# Fitting a minibinder to an integrase zinc-binding domain-containing protein

A tyrosine sits on a helix of the target, an integrase zinc-binding domain-containing protein from Protostomia, offering a broad ring to pack against and a hydroxyl for hydrogen bonds. Facing it is a helical minibinder of 90 residues.

Target sequence: MEKSMEDSFREELLVKREADKHDKSVLLTKTEYCSLLEELKGAGSAKSETPRQYYILGRYEILQCGDVEKLIRKRNTNDDEPIYFTHIDDMFDIVKRGHISTGHGGRDRMKQFFKKYANVTRDAVELYKSLCVEC

Starting binder: MSERERERFRRVMRVVFRYMDDEEWEKLMELLRSGDSSKLMEELEKLWDSNEDFRDELKKLFKGMDREEVLRKLAEFFIEFYKLDREEEQ

In silico complex, binder last:
Amino acid sequence: MEKSMEDSFREELLVKREADKHDKSVLLTKTEYCSLLEELKGAGSAKSETPRQYYILGRYEILQCGDVEKLIRKRNTNDDEPIYFTHIDDMFDIVKRGHISTGHGGRDRMKQFFKKYANVTRDAVELYKSLCVEC
Amino acid sequence: MSERERERFRRVMRVVFRYMDDEEWEKLMELLRSGDSSKLMEELEKLWDSNEDFRDELKKLFKGMDREEVLRKLAEFFIEFYKLDREEEQ
């Protein structure tokens, strides 16, 4: 079976996620991302009474963008700029877009592009670059 | 715990998780597990003294209490949270 660049990228991120407890907490699967959204909605509509609910309400927030709900880092005020979470299924496209938008720019220009994401890591960007034939 | 105090507990714990990273939290939970009250208080004092934003948020929630009262209440709340966490997982 032939592997695409995207499939290779996803597989290596999943391996990294399995190998390190810190990476597991940062590299969200789509299922985990969607689960967090649903948990937050449930916690927001009822009194928080569990340790898990205290934890997620302190770290995460739902931002309504039109008809789409996005998971962001909990803000001090609603005026703070959102910092978005993504998940492994979308990460290839996000990193690819950043890479193309900066004209295959170096690490520093790509860092600036990705400042708005909480969990697009340097390692994910470097992995993409290592797999990119056109670089 | 009264209903008013339980509401304060909820708000305080959300602030704690906002400002305390996972490594700091794991260290505090281990101190709670070991039962070392002196070391727990030392770590709370360090956190209070080192993070102005955390301190300012807690002052809003504990209006009328001095530093020592707030820190003692924090320790009580962390013990309560630890009990809830143990019950949920076990």

Every structure and change in binding described here is computed, not measured.

That tyrosine is target Y54, and the binder's F9, R10, M13, F17 and F81 start out gathered around it. Each round mutates the template, meaning the best design so far, and mutations carry forward only if the variant improves on it.

## Round 1: R14K/R18A/E88R

On binder helix 1, R14 hydrogen-bonds to target S48 and touches L57, while R18 lies against target K74 and hydrogen-bonds to N76. On helix 5, E88 touches target P51.

Computationally, the variant binds far less favorably than the template. It has no reliable placement on the target. Alanine cannot replace R18's side-chain contacts, which may contribute.

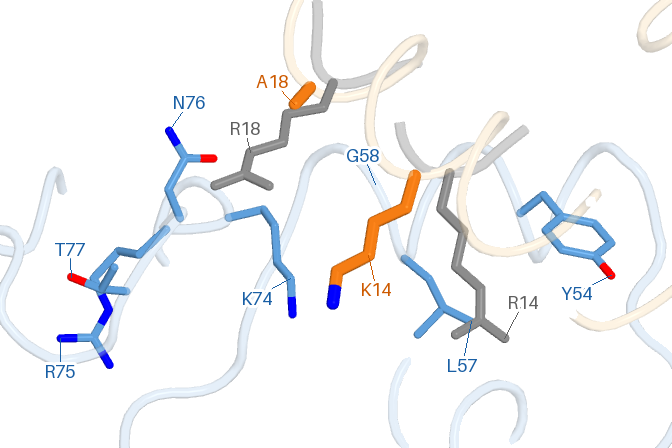
R18A and R14K near target L57, K74 and N76, with old side chains gray, new ones orange and target residues blue. Here and below, any dashes link polar atoms that lie close in one sampled model; the text follows the consensus of the predictions, so the two can differ.

## Round 2: F17I/M20L

The binder's F17, on helix 1, rests against target Y54, Y55 and G58. In the following loop, M20 makes a backbone hydrogen bond to target R59.

With these mutations, affinity is expected to fall. The new contacts are uncertain, but branched isoleucine may cover the surface around the target's glycine less well than a flat ring.

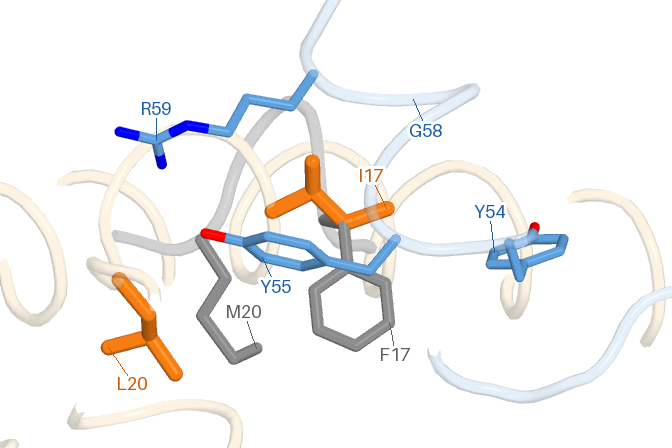
F17I and M20L beside target Y54, Y55, G58 and R59.

## Round 3: F17T/E88L

Threonine replaces the same binder ring, and leucine replaces the glutamate beside target P51.

The resulting binder is predicted to grip far less firmly than the template. No clear pose emerges. Small, polar threonine is plausibly a poor partner for the target's tyrosines, though E88L may share the blame.

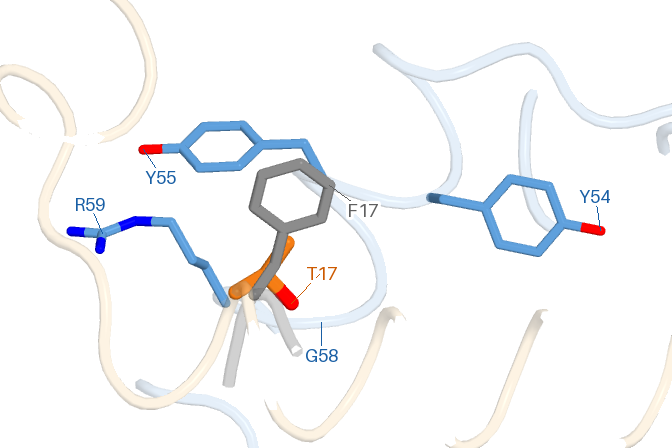
F17T beside target Y54, Y55 and G58.

## Round 4: F9W/M20F

Both binder positions gain bulk: F9, which meets target Y54 from helix 1, and M20, with its backbone bond to target R59.

This is likely a much poorer binder than the template. Its position is unresolved. The larger rings might crowd the interface or the binder's own fold.

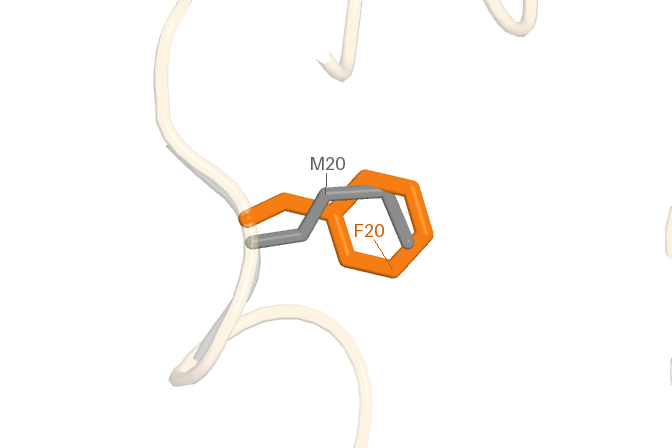
M20F laid onto the template's pose, with no target residue close enough to draw.

## Round 5: F17M/R18H

The binder's ring against target Y54, Y55 and G58 becomes a flexible chain, and the arginine reaching target K74 and N76 becomes histidine.

Modelled binding compares unfavorably with the template's, and there is no dependable pose. Hydrophobicity alone may not suffice at position 17, or histidine may be too short at 18.

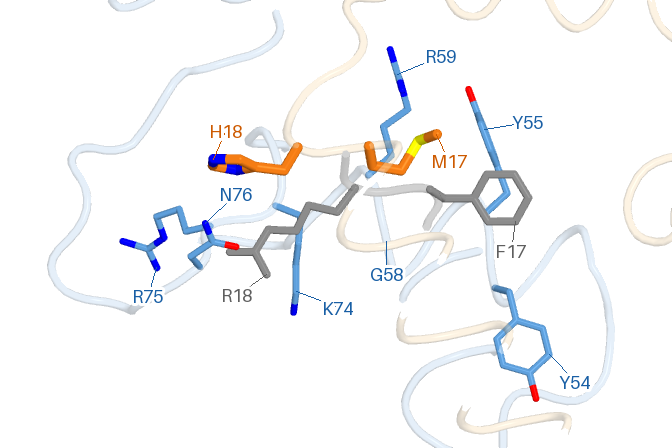
F17M and R18H near target Y54, Y55, K74 and N76.

## Round 6: R14V/R18A/F81Y

The binder arginines that hydrogen-bond to target S48 and N76 both shrink. On helix 5, F81, which touches target P51 and Y54, gains a hydroxyl.

Should the binder carry these mutations, its predicted affinity drops sharply. It cannot be placed reliably. Neither valine nor alanine has a side chain that hydrogen-bonds, one possible cause.

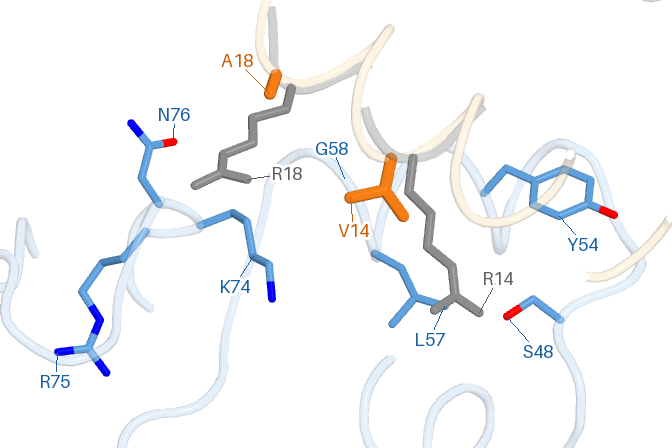
R14V and R18A laid onto the template's pose near target S48, L57, K74 and N76.

## Round 7: F17T/R18L

The binder's ring beside the target tyrosines turns polar, while its arginine beside target K74 and N76 turns hydrophobic.

The pair yields a much weaker modelled grip than the template's. The bound arrangement is uncertain, but each new side chain seems mismatched to its surroundings.

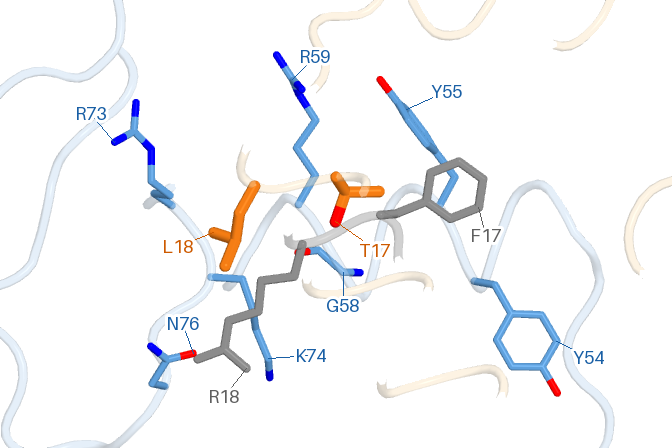
F17T and R18L near target Y54, Y55, K74 and N76.

## Round 8: F81L/D85M

Both residues lie on binder helix 5 and touch target P51, with F81 also meeting target Y54.

The variant is likely a poorer binder than the template. With no trustworthy pose, contacts cannot explain why, although leucine offers less flat surface than phenylalanine.

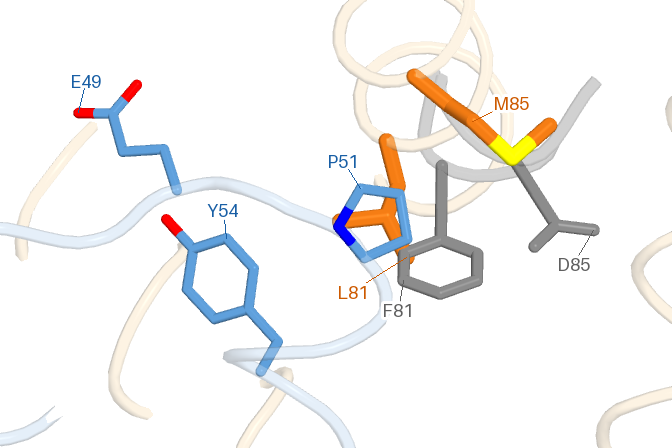
F81L and D85M near target E49, P51 and Y54.

## Round 9: R18V/E88R

Valine replaces the binder arginine at target K74 and N76, and the binder's charge beside target P51 is reversed.

In the computation, binding is far less favorable than the template's, and the placement is unclear. Lost reach at position 18 again offers an explanation, though that change is never made alone.

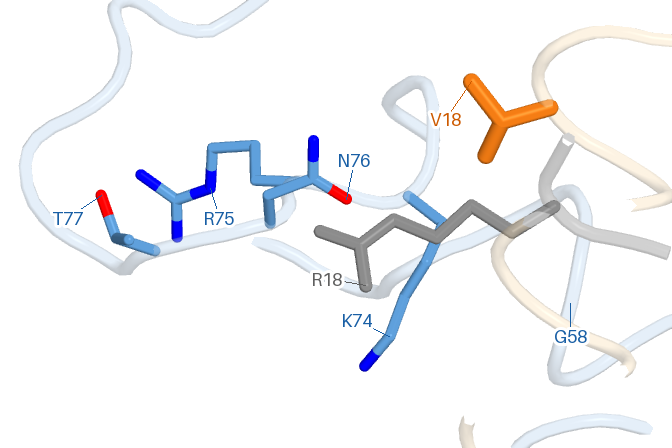
R18V near target K74, R75 and N76.

## Round 10: D22E/E23D

The template is still the starting design. On its helix 2, D22 forms a salt bridge with target R59, while E23 has no lasting contact.

With the two acids swapped, affinity is predicted to rise greatly, and this variant becomes the template.

The binder shifts. E22 forms a salt bridge with target R52 and meets target Y55 through packing and a backbone hydrogen bond. D23 nestles against target H22 and S25, hydrogen-bonding to both. Binder R18 gains contacts with target R59 and R73, R14 trades target L57 for K74, and binder F9 and M13 leave target Y54. Net charge is unchanged, so geometry probably explains the gain: a longer acid reaches the arginine, and a shorter one fits the neighboring polar patch.

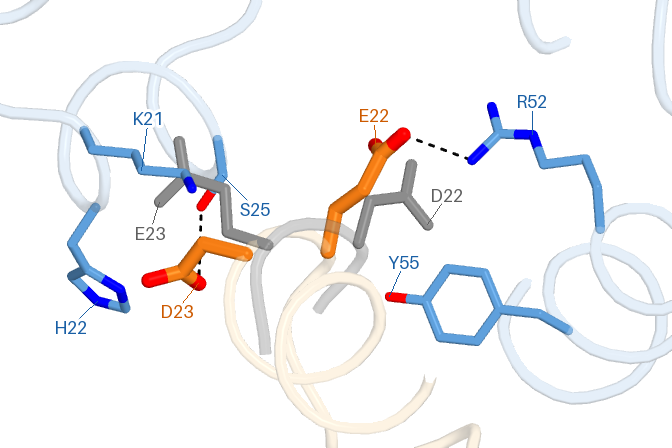
D22E and E23D near target H22, S25, R52 and Y55, with the old binder laid onto the new pose.

## Round 11: Y19F/F81V

On binder helix 1, Y19 only grazes target R59 and R73. F81 still rests on target P51 and Y54.

This combination is expected to hold the target less firmly than the new template. F19 packs against target R73, while V81 keeps target P51 but loses Y54. Binder F9 and L84 now touch that tyrosine, apparently without making up for the missing ring or Y19's lost hydroxyl.

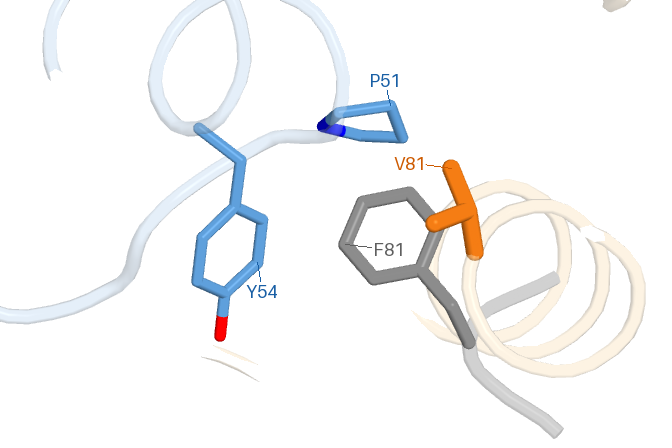
F81V beside target P51 and Y54.

## Round 12: F17Y/R18K/E57A

Binder F17 now touches target Y54, Y55, G58 and R59, and R18 engages target R59, R73, K74 and N76. On helix 4, E57 merely brushes target N76.

The result is likely a better binder, and all three mutations join the template.

Y17 stays against target Y54, Y55 and G58 but gives up its packing and backbone bond with R59. K18 preserves arginine's contacts and adds packing against target K74, while A57 has no steady partner. Binder D21 gains a hydrogen bond to target H22, and binder F81 and D85 leave target P51. Keeping a ring and a long positive side chain probably preserves the fit, but no single mutation can be credited with the gain.

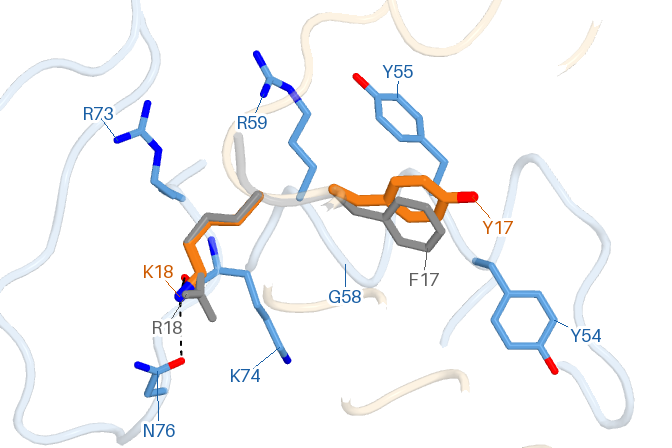
R18K and F17Y among target Y54, Y55, R59, R73, K74 and N76.

## Round 13: R14H/E22D/D23E

Binder R14 now touches target G58. E22, paired with target R52, and D23, bonded to target H22 and S25, return to their starting identities.

Computed binding is far less favorable than the template's, with no convincing pose. This supports the idea that each acid's length matters, although R14H could also hurt.

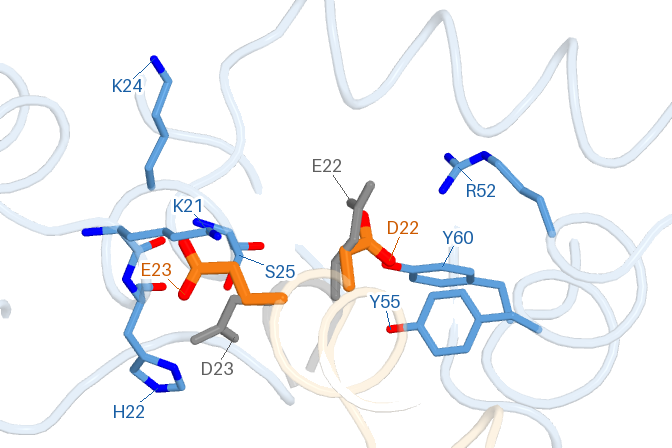
E22D and D23E laid onto the template's pose near target H22, S25, R52 and Y55.

## Round 14: R6N/F9Y/Y19H

Along binder helix 1, R6 hydrogen-bonds to target Y54, F9 has no persistent contact, and Y19 leans on target R73.

If the binder takes these mutations, its affinity is expected to fall steeply. New contacts cannot be assigned. The shorter residues at 6 and 19 may fail to reach their partners.

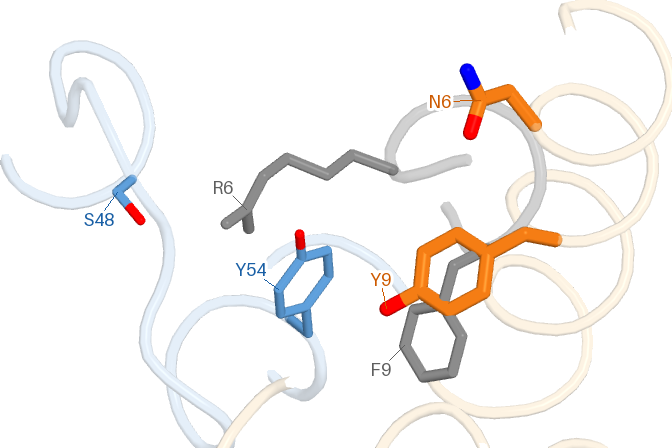
R6N and F9Y laid onto the template's pose near target S48 and Y54.

## Round 15: K18S/E26A

Binder K18 contacts target R59, R73, K74 and N76, whereas E26, on helix 2, has no steady target partner.

The mutations give a far looser predicted grip than the template's, and no settled pose. Serine's short reach is the likelier cause, in keeping with the other shortened residues at 18, though E26A is not ruled out.

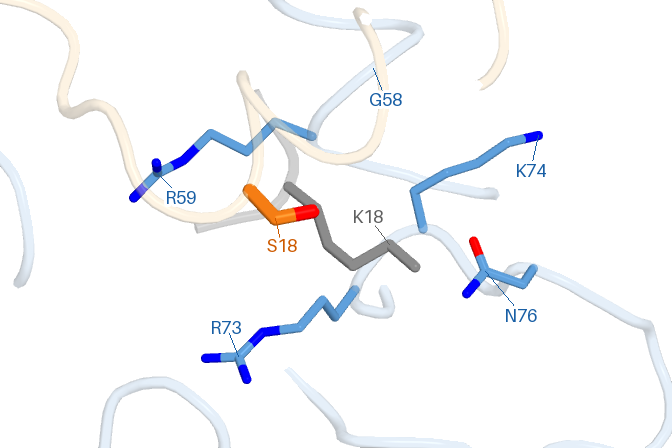
K18S near target R59, R73, K74 and N76.

## Round 16: E22Q/E24R

On binder helix 2, E22 engages target R52 and Y55, while E24 just skims target H22.

The variant is likely a much weaker binder than the template. Its placement is unreliable. Removing two negative charges and adding a positive one probably suits the surface around target R52 and R59 poorly.

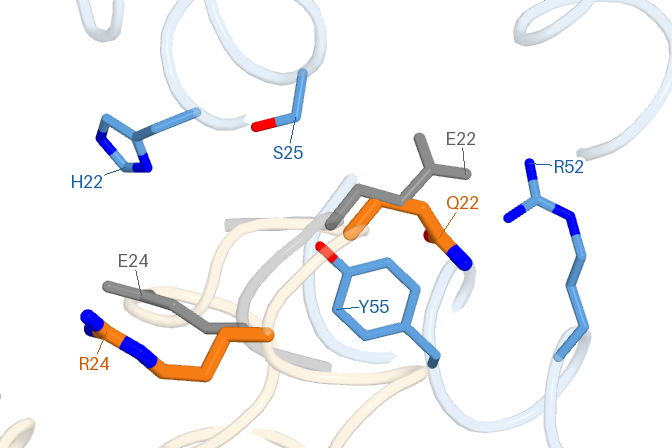
E22Q and E24R laid onto the template's pose near target H22, R52 and Y55.

## Round 17: E24H/F81Y

Histidine replaces the binder acid at the edge of target H22, and tyrosine replaces the phenylalanine against target Y54.

Computationally, the variant binds much less favorably than the template, and no firm pose explains why. Both variants containing F81Y fare badly, hinting that a hydroxyl is unwelcome there, but E24's charge may matter too.

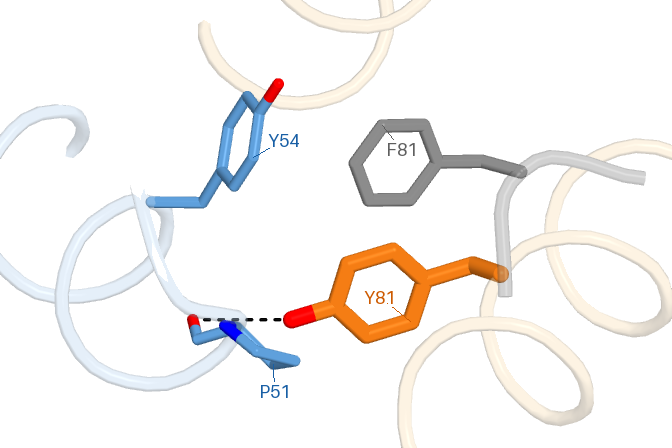
F81Y beside target P51 and Y54.

## Round 18: R10Q/D21N/W25Y

Binder R10 forms a salt bridge with target E49 and touches Y54. In the loop, D21 pairs with target R59 and contacts H22 and V26. On helix 2, W25 covers target P51, R52 and Y55.

With these mutations, predicted affinity falls below the template's. Q10 only grazes target Y54. N21 still touches target H22 but holds R59 by a hydrogen bond. Y25 packs against target Y55 and bonds to the backbone of target P51, a residue binder D85 touches again. The lost salt bridges and smaller ring plausibly outweigh these additions.

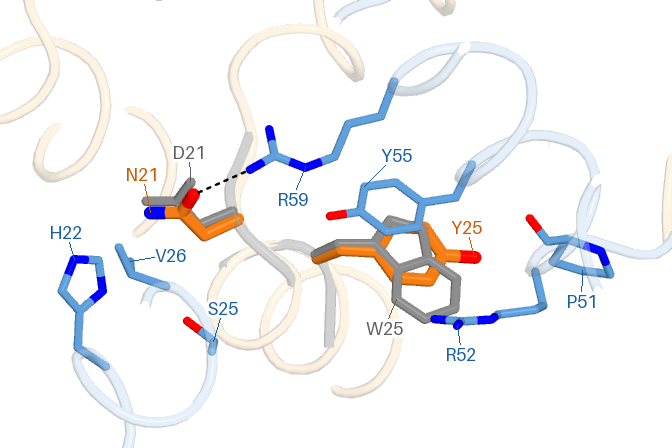
D21N and W25Y near target H22, P51, R52, Y55 and R59.

## What this target wants

The best design is the one from round 12. It carries F17Y/R18K/D22E/E23D/E57A and is predicted to bind far better than the start, with a confidently modelled interface.

Final binder: MSERERERFRRVMRVVYKYMDEDEWEKLMELLRSGDSSKLMEELEKLWDSNEDFRDALKKLFKGMDREEVLRKLAEFFIEFYKLDREEEQ

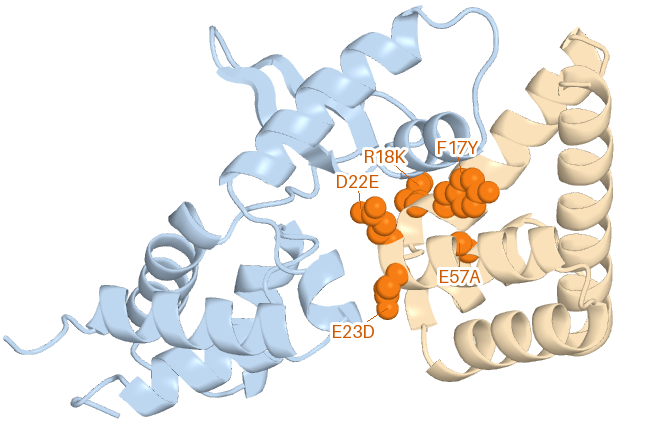
The whole final complex, with the target pale blue, the binder pale orange and side chains that differ from the start as orange spheres.

The predictions favor a precisely shaped acidic stretch on the binder: D21 for target R59 and H22, the longer E22 for target R52, and the shorter D23 for target H22 and S25.

They also favor aromatic cover for target Y54 and Y55, supplied by tyrosine or phenylalanine at binder position 17, tryptophan at 25 and phenylalanine at 81. Long positive side chains complete the interface, with lysine or arginine at 18 reaching target R73, K74 and N76, binder R10 pairing with target E49, and binder R6 bonding to target Y54.

Because mutations always come in groups, these preferences are inferences. On that footing, the predictions argue against removing the ring at 17, shortening 18, replacing F81, neutralizing the acids at 21 and 22, or swapping 22 and 23 back.